The target was the cobalamin biosynthesis protein CbiX from Clostridia.

Target sequence: MSKALIIISHGSRSQDAVAAFTEIVDLVREKGEFDQVAGAHMEHSKPSIPQAIEQVAQTGAQEIVFVPYFLYEGIHIKEDIPHLLDEISRDYPDIRFKLAKPIGVEPVLAGILVDRAKAVE

Starting binder: GRAEARRVIRENQALLVELRRRLAEVSAQRERDRAGATPVSSEVPVATANEFVSLRYQIATALDAIDEAREVLQ

Folding the sequences together gives this model.
Amino acid sequence: MSKALIIISHGSRSQDAVAAFTEIVDLVREKGEFDQVAGAHMEHSKPSIPQAIEQVAQTGAQEIVFVPYFLYEGIHIKEDIPHLLDEISRDYPDIRFKLAKPIGVEPVLAGILVDRAKAVE
Amino acid sequence: GRAEARRVIRENQALLVELRRRLAEVSAQRERDRAGATPVSSEVPVATANEFVSLRYQIATALDAIDEAREVLQ
Repeated sequence: MSKALIIISHGSRSQDAVAAFTEIVDLVREKGEFDQVAGAHMEHSKPSIPQAIEQVAQTGAQEIVFVPYFLYEGIHIKEDIPHLLDEISRDYPDIRFKLAKPIGVEPVLAGILVDRAKAVE
Repeated sequence: GRAEARRVIRENQALLVELRRRLAEVSAQRERDRAGATPVSSEVPVATANEFVSLRYQIATALDAIDEAREVLQ
């Protein structure tokens, strides 16, 4: 069963922010847990979510798992993601779409913050 | 302040009217395309899907802005 992972960003006009997101996507791909790993943006940058879905569909994905890469969201954006994906899934009846929870309260994030605080000279 | 918050609400409410109207048009077009499509796997109209996602994101953003402004008025 061919499985793809699409990591979802808000998007940014900042090239530095897009590059940082791309590095995260590359790190996830390096873990080798999915047949395909792609990033997608809700606005401002490519690929869009529909573009990323089409790209992985063309390579034969049978399942796509979506992970929002957001630390903070307004409730309306957060609640609308399932609806966006449900509508697009109707264009791909042979592919299962699954939505994971966004990044939330994570012990590893606390560790990262402490490490960064300690690195200040 | 409170005057700015009221302005944000009015502006985003007006924007929502137009965004929702356009979303309804795009949604109807997607249903017509789906009803007329024969080869399911040969091509998907990514352009109308892009417009759908963009409109829903803009609607959600406007609603979040309204919620934030209403908290200022409480």

Every structure and binding outcome described here was computed, not measured.

The first mutant, R56Q, was predicted to be deleterious relative to its parent, the best design so far. In the binder's second helix, R56 had formed a salt bridge with target D80 and rested against L84. The shorter, uncharged glutamine only grazed D80 and H83, suggesting that arginine's charge and reach mattered here.

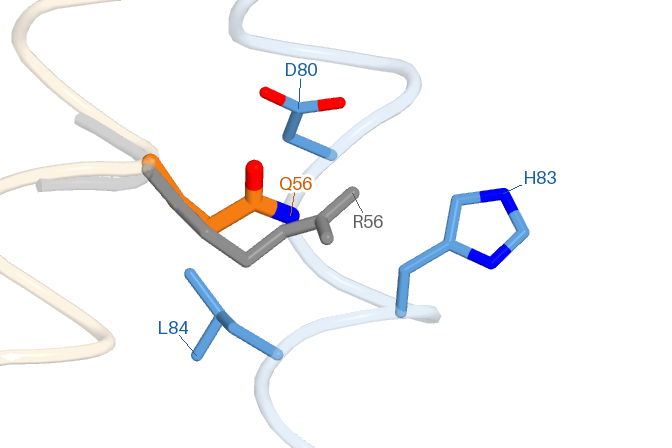
R56Q near target D80, H83 and L84, with the old side chain in gray, the new one in orange and target residues in blue. Here and below, any dashes link polar atoms that lie close in one sampled model; the text follows the consensus of the predictions, so the two can differ.

Pairing V44I with T61Y, both in the second helix, was predicted to be neutral. Isoleucine gave up valine's contacts with target D91 and Y92, while tyrosine settled against target I77, which threonine had only brushed. The changes may have offset each other, or neither mattered much. The parent was kept.

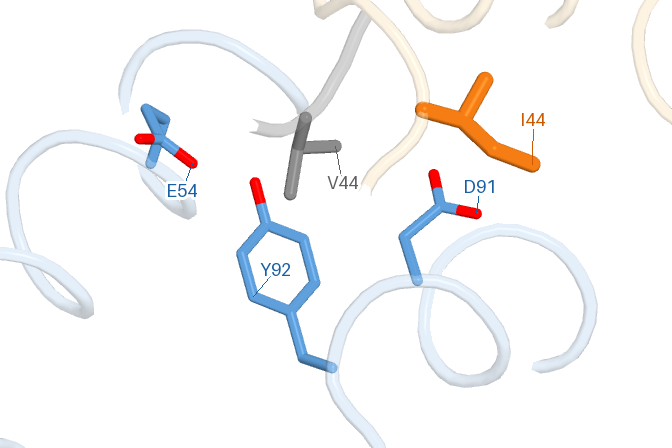
V44I with target E54, D91 and Y92.

A49R was predicted to be damaging. Alanine in the second helix had touched only target P50. Arginine kept that contact, added salt bridges to target E54 and D91, and hydrogen-bonded to Y92, while binder V44 lost its contacts. The new bonds did not explain the result, but a long side chain may have been hard to accommodate.

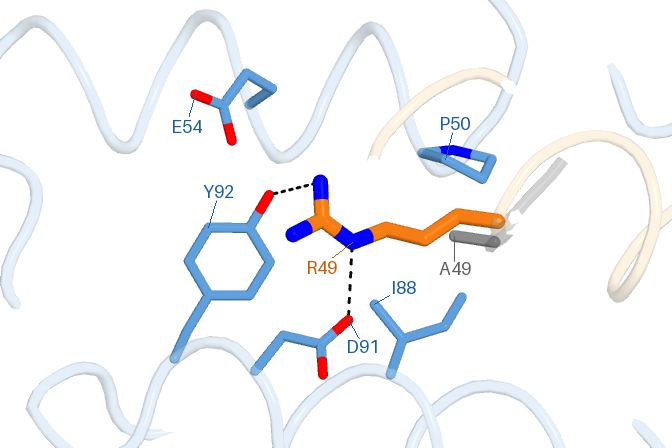
A49R with target P50, E54, I88, D91 and Y92.

The replacement V46Y was predicted to be severely deleterious. Valine, early in the second helix, had nestled against target P50, Q51 and E54. With tyrosine, no reliable binding arrangement emerged, possibly because the ring was too bulky for this spot.

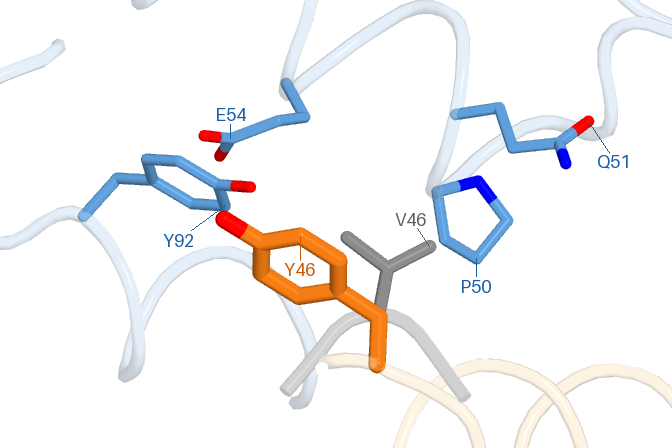
V46Y, overlaid on the parent's pose, with target P50, Q51, E54 and Y92.

Together, E31Q and A49I were predicted to be highly damaging. Glutamine in the first helix lost the salt bridge from E31 to target R90. Isoleucine reached target I88 as well as P50, but binder R34 lost its salt bridge to target E87, and binder V44 again came away. Crowding at position 49 was plausible, although the replacements were not tested separately.

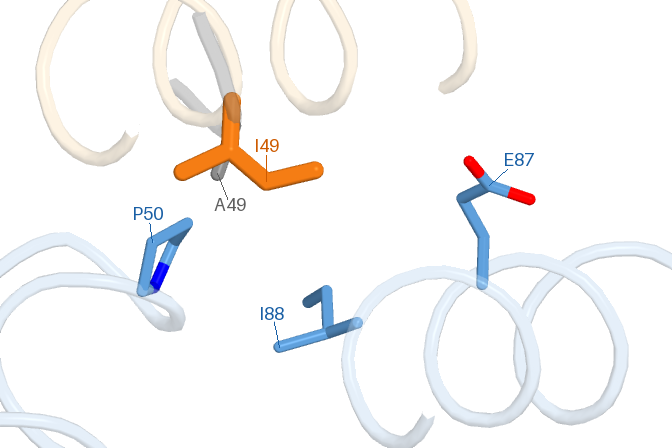
A49I with target P50, E87 and I88.

A mutant carrying E31K and V40I was predicted to be tolerated, without displacing the parent. Lysine abandoned the salt bridge to target R90 and found no lasting partner, and loop position 40 made no stable target contact with either side chain. The bridge to R90 thus seemed dispensable, perhaps because E31 also lay near the like charge of target E87.

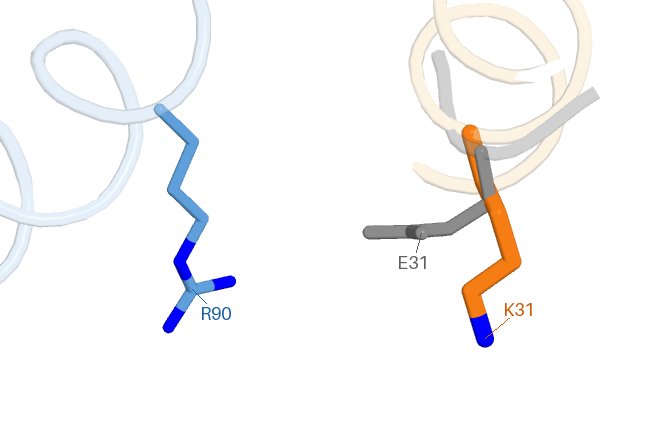
E31K with target R90.

L63M was predicted to be neutral, and leucine stayed. Late in the second helix, both side chains lay against target H76, so either of these similarly sized nonpolar residues apparently sufficed.

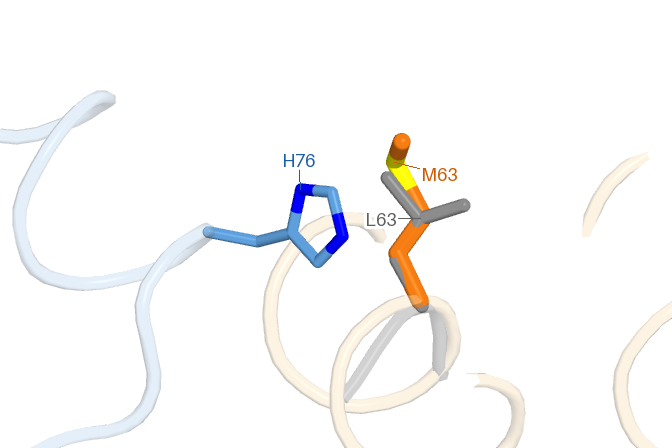
L63M with target H76.

For R34W, the predicted effect was strongly deleterious. From the first helix, arginine had formed salt bridges with target E87 and D91 while lying against R90, despite their like charges. The tryptophan mutant could not be placed dependably on the target. A rigid, uncharged ring was probably a poor substitute beside these acidic residues.

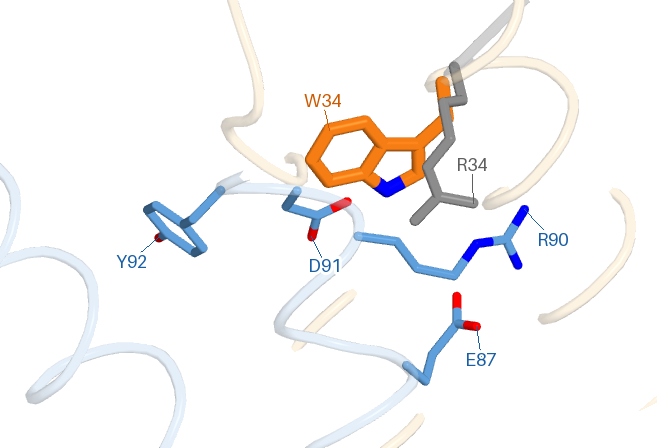
R34W, overlaid on the parent's pose, with target E87, R90, D91 and Y92.

The combination of F52Y and V53Q, midway along the second helix, was predicted to be beneficial and became the parent. Tyrosine retained phenylalanine's contacts with target L84 and E87. Valine had touched target P50, L84 and I88. Glutamine kept P50 and L84, reached M42 and I49, and hydrogen-bonded to the backbone of target H41, M42 and I49. Its amide can both donate and accept hydrogen bonds, which suits exposed backbone, though this mutant alone could not assign the credit.

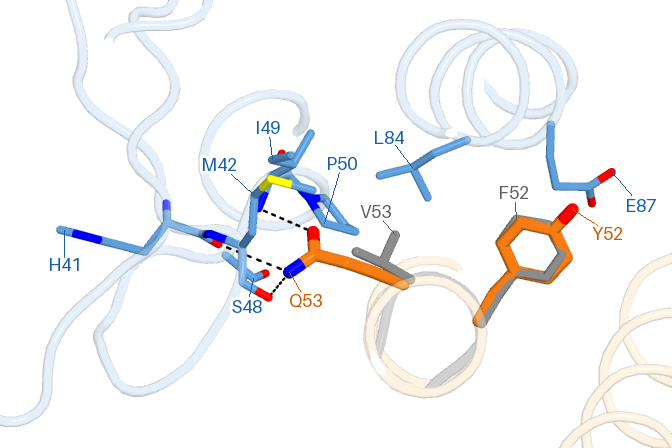
V53Q and F52Y with target H41, M42, S48, I49, P50, L84 and E87.

P45R was predicted to be advantageous and was carried forward. Near the start of the second helix, proline had scarcely reached target D91. Arginine lay against D91 and formed a salt bridge with target E54, so a long, positive side chain appeared to suit this acidic patch.

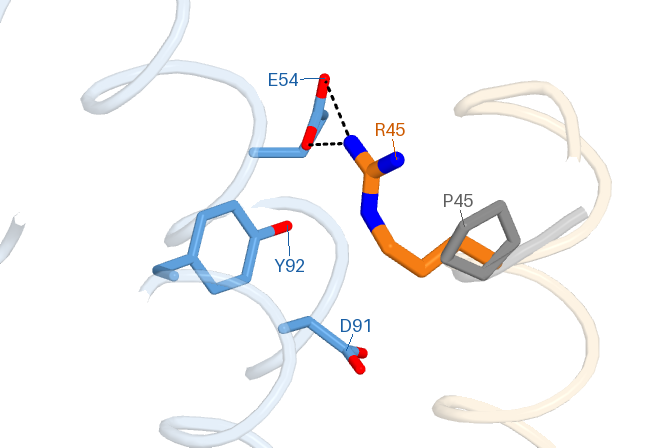
P45R with target E54, D91 and Y92.

Combining N50D with the reversion Y52F was predicted to be neutral, leaving the parent in place. In the second helix, aspartate preserved asparagine's hydrogen bond to target S48 but not its contact with P50. Phenylalanine met target L84 and E87 just as tyrosine had. The hydroxyl therefore seemed unimportant, pointing to Q53 as the likelier source of the earlier gain.

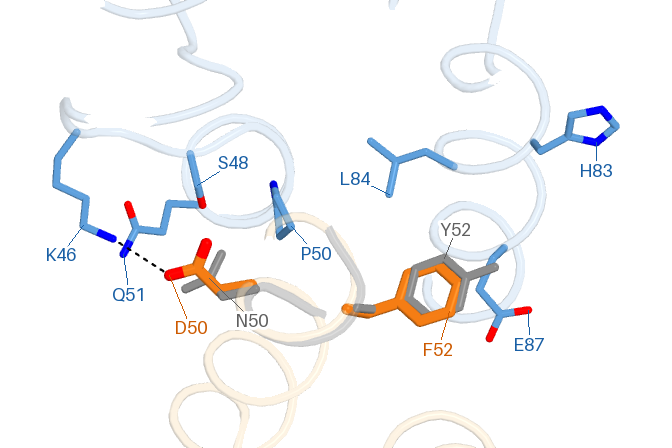
N50D and Y52F with target K46, S48, P50, Q51, H83, L84 and E87.

N50L with A60K was predicted to be severely damaging, and the model gave no trustworthy pose. Leucine could not supply asparagine's hydrogen bond to target S48. Farther along the helix, lysine put a long, charged chain where alanine had fitted against target H76 and I77. Either replacement, or both, could have been responsible.

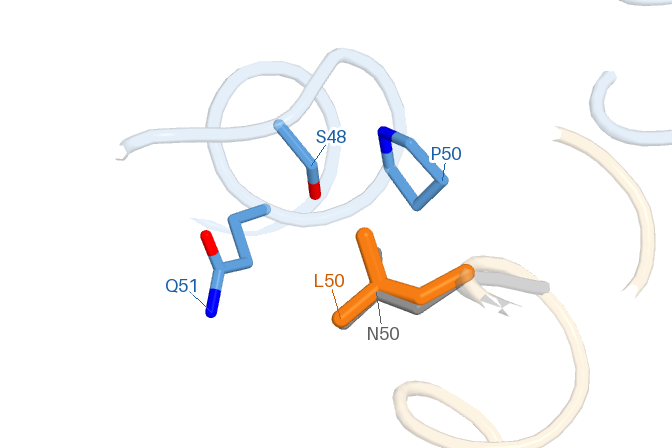
N50L, overlaid on the parent's pose, with target S48, P50 and Q51.

A49K was predicted to be strongly deleterious. Lysine kept alanine's contact with target P50 and gained a salt bridge to D91 and a hydrogen bond to Y92. However, binder R45 lost target E54 and D91, and binder N50 lost target P50. Every mutant with a larger residue at position 49 had fared worse, suggesting that extra bulk there disturbed its neighbors.

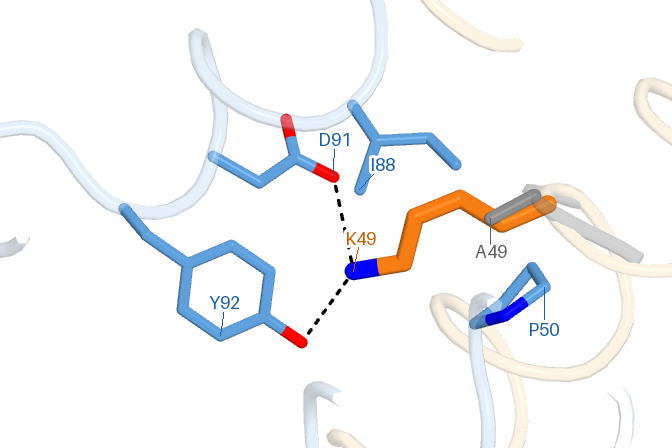
A49K with target P50, I88, D91 and Y92.

The mutant bearing R45H and Q53M was predicted to be damaging. Histidine still touched target D91 but lost the salt bridge to E54. Methionine retained contact with target I49, P50 and L84, but lost M42 and glutamine's backbone hydrogen bonds. Both replacements removed polar interactions, and their shares of the decline could not be separated.

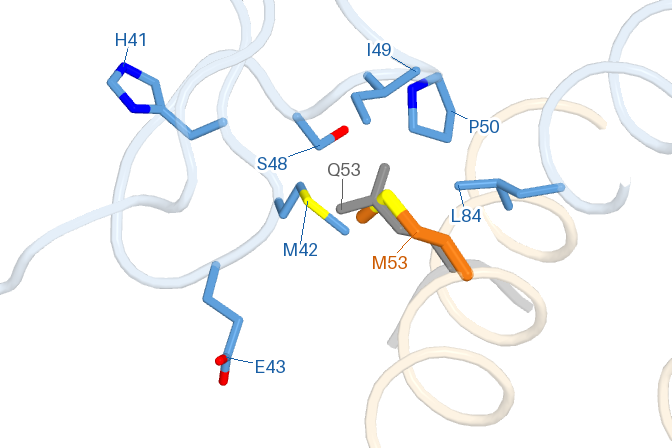
Q53M with target H41, M42, E43, S48, I49, P50 and L84.

R30M was predicted to be tolerated but was not adopted. Arginine in the first helix had formed salt bridges with target E87 and D91, which methionine only skimmed. Binder R34 gained a hydrogen bond to the backbone of target E87, and binder R45 gained one to target Y92, which may have compensated.

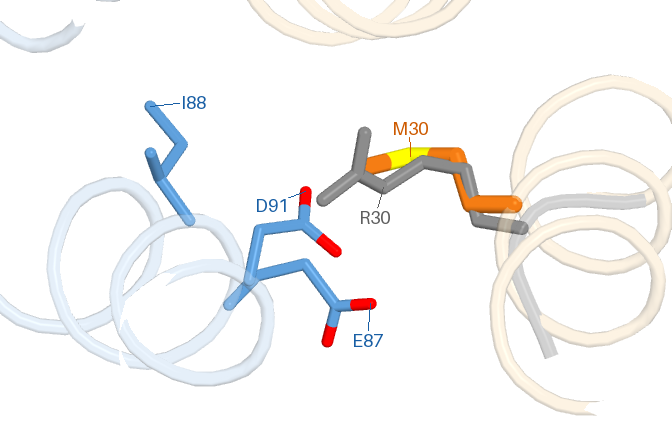
R30M with target E87, I88 and D91.

The predicted effect of R45K was neutral, so arginine remained. Lysine preserved the salt bridge to target E54 and the contact with D91, and also touched Y92. Positive charge on a long chain seemed to matter more than which residue supplied it.

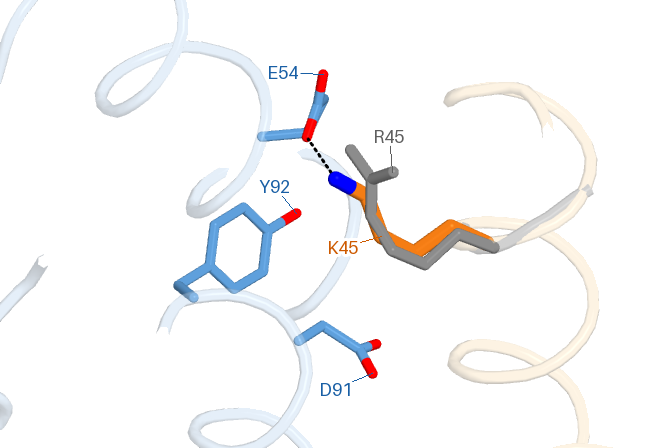
R45K with target E54, D91 and Y92.

Y57L was predicted to be beneficial, making this mutant the parent. In the second helix, tyrosine had hydrogen-bonded to target H10 and contacted H10, M42, E43 and I77. Leucine let go of H10 and kept the rest. The contacts alone did not explain the gain, but a compact nonpolar side chain may have fitted better between M42 and I77.

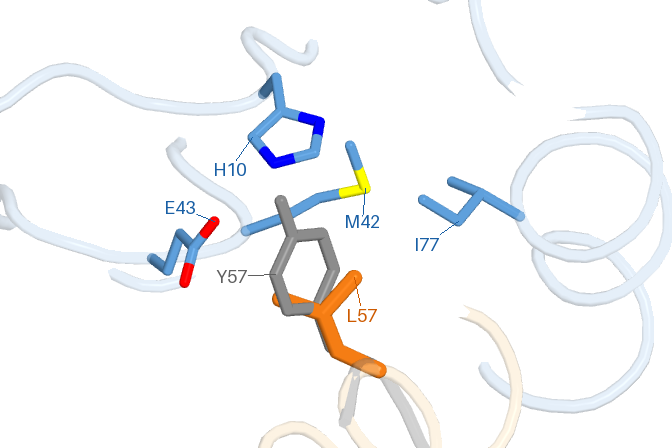
Y57L with target H10, M42, E43 and I77.

L57K was predicted to be deleterious. Lysine kept leucine's contacts with target M42, E43 and I77 and added a salt bridge to E43. The cost of placing a charge beside nonpolar M42 and I77 may have outweighed that bond, and leucine was retained.

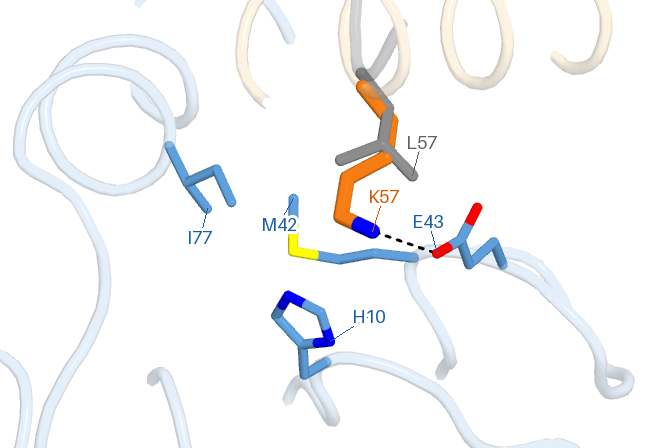
L57K with target H10, M42, E43 and I77.

The best design overall carried P45R, F52Y, V53Q and Y57L. It was predicted to bind far better than the starting binder, with a confidently modelled interface.

Final binder: GRAEARRVIRENQALLVELRRRLAEVSAQRERDRAGATPVSSEVRVATANEYQSLRLQIATALDAIDEAREVLQ

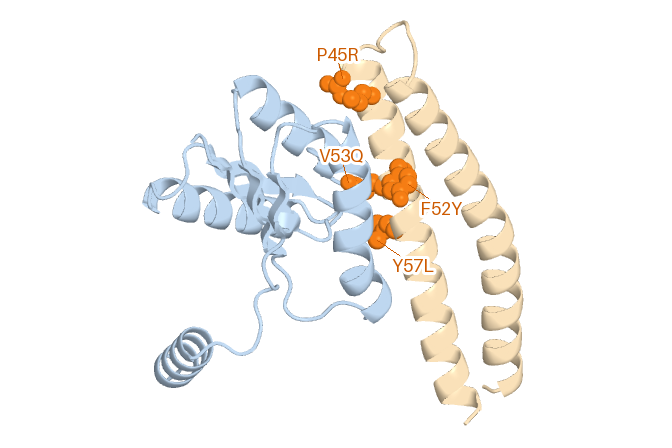
The final complex, with the target in pale blue, the binder in pale orange and the side chains that differ from the start as orange spheres.

The predictions favored an interface carried mainly by the binder's second helix. At its center, they favored glutamine at 53 to bond with the target backbone at H41, M42 and I49, leucine at 57 against target M42 and I77, and either tyrosine or phenylalanine at 52 against target L84. Around it, they favored positive side chains facing the target's acidic residues: R34 at E87 and D91, arginine or lysine at 45 beside E54, and R56 at D80. Binder positions 30, 31 and 63 appeared more forgiving.

The predictions also favored keeping binder V46 and A49 small beside target P50. Less certainly, since the evidence came from paired replacements, they supported a hydrogen-bonding residue at 50 for target S48 and alanine at 60. They argued against bulky rings at 34 and 46, larger side chains at 49, glutamine at 56 and lysine at 57. At 49 and 57, even new salt bridges came with weaker predicted binding.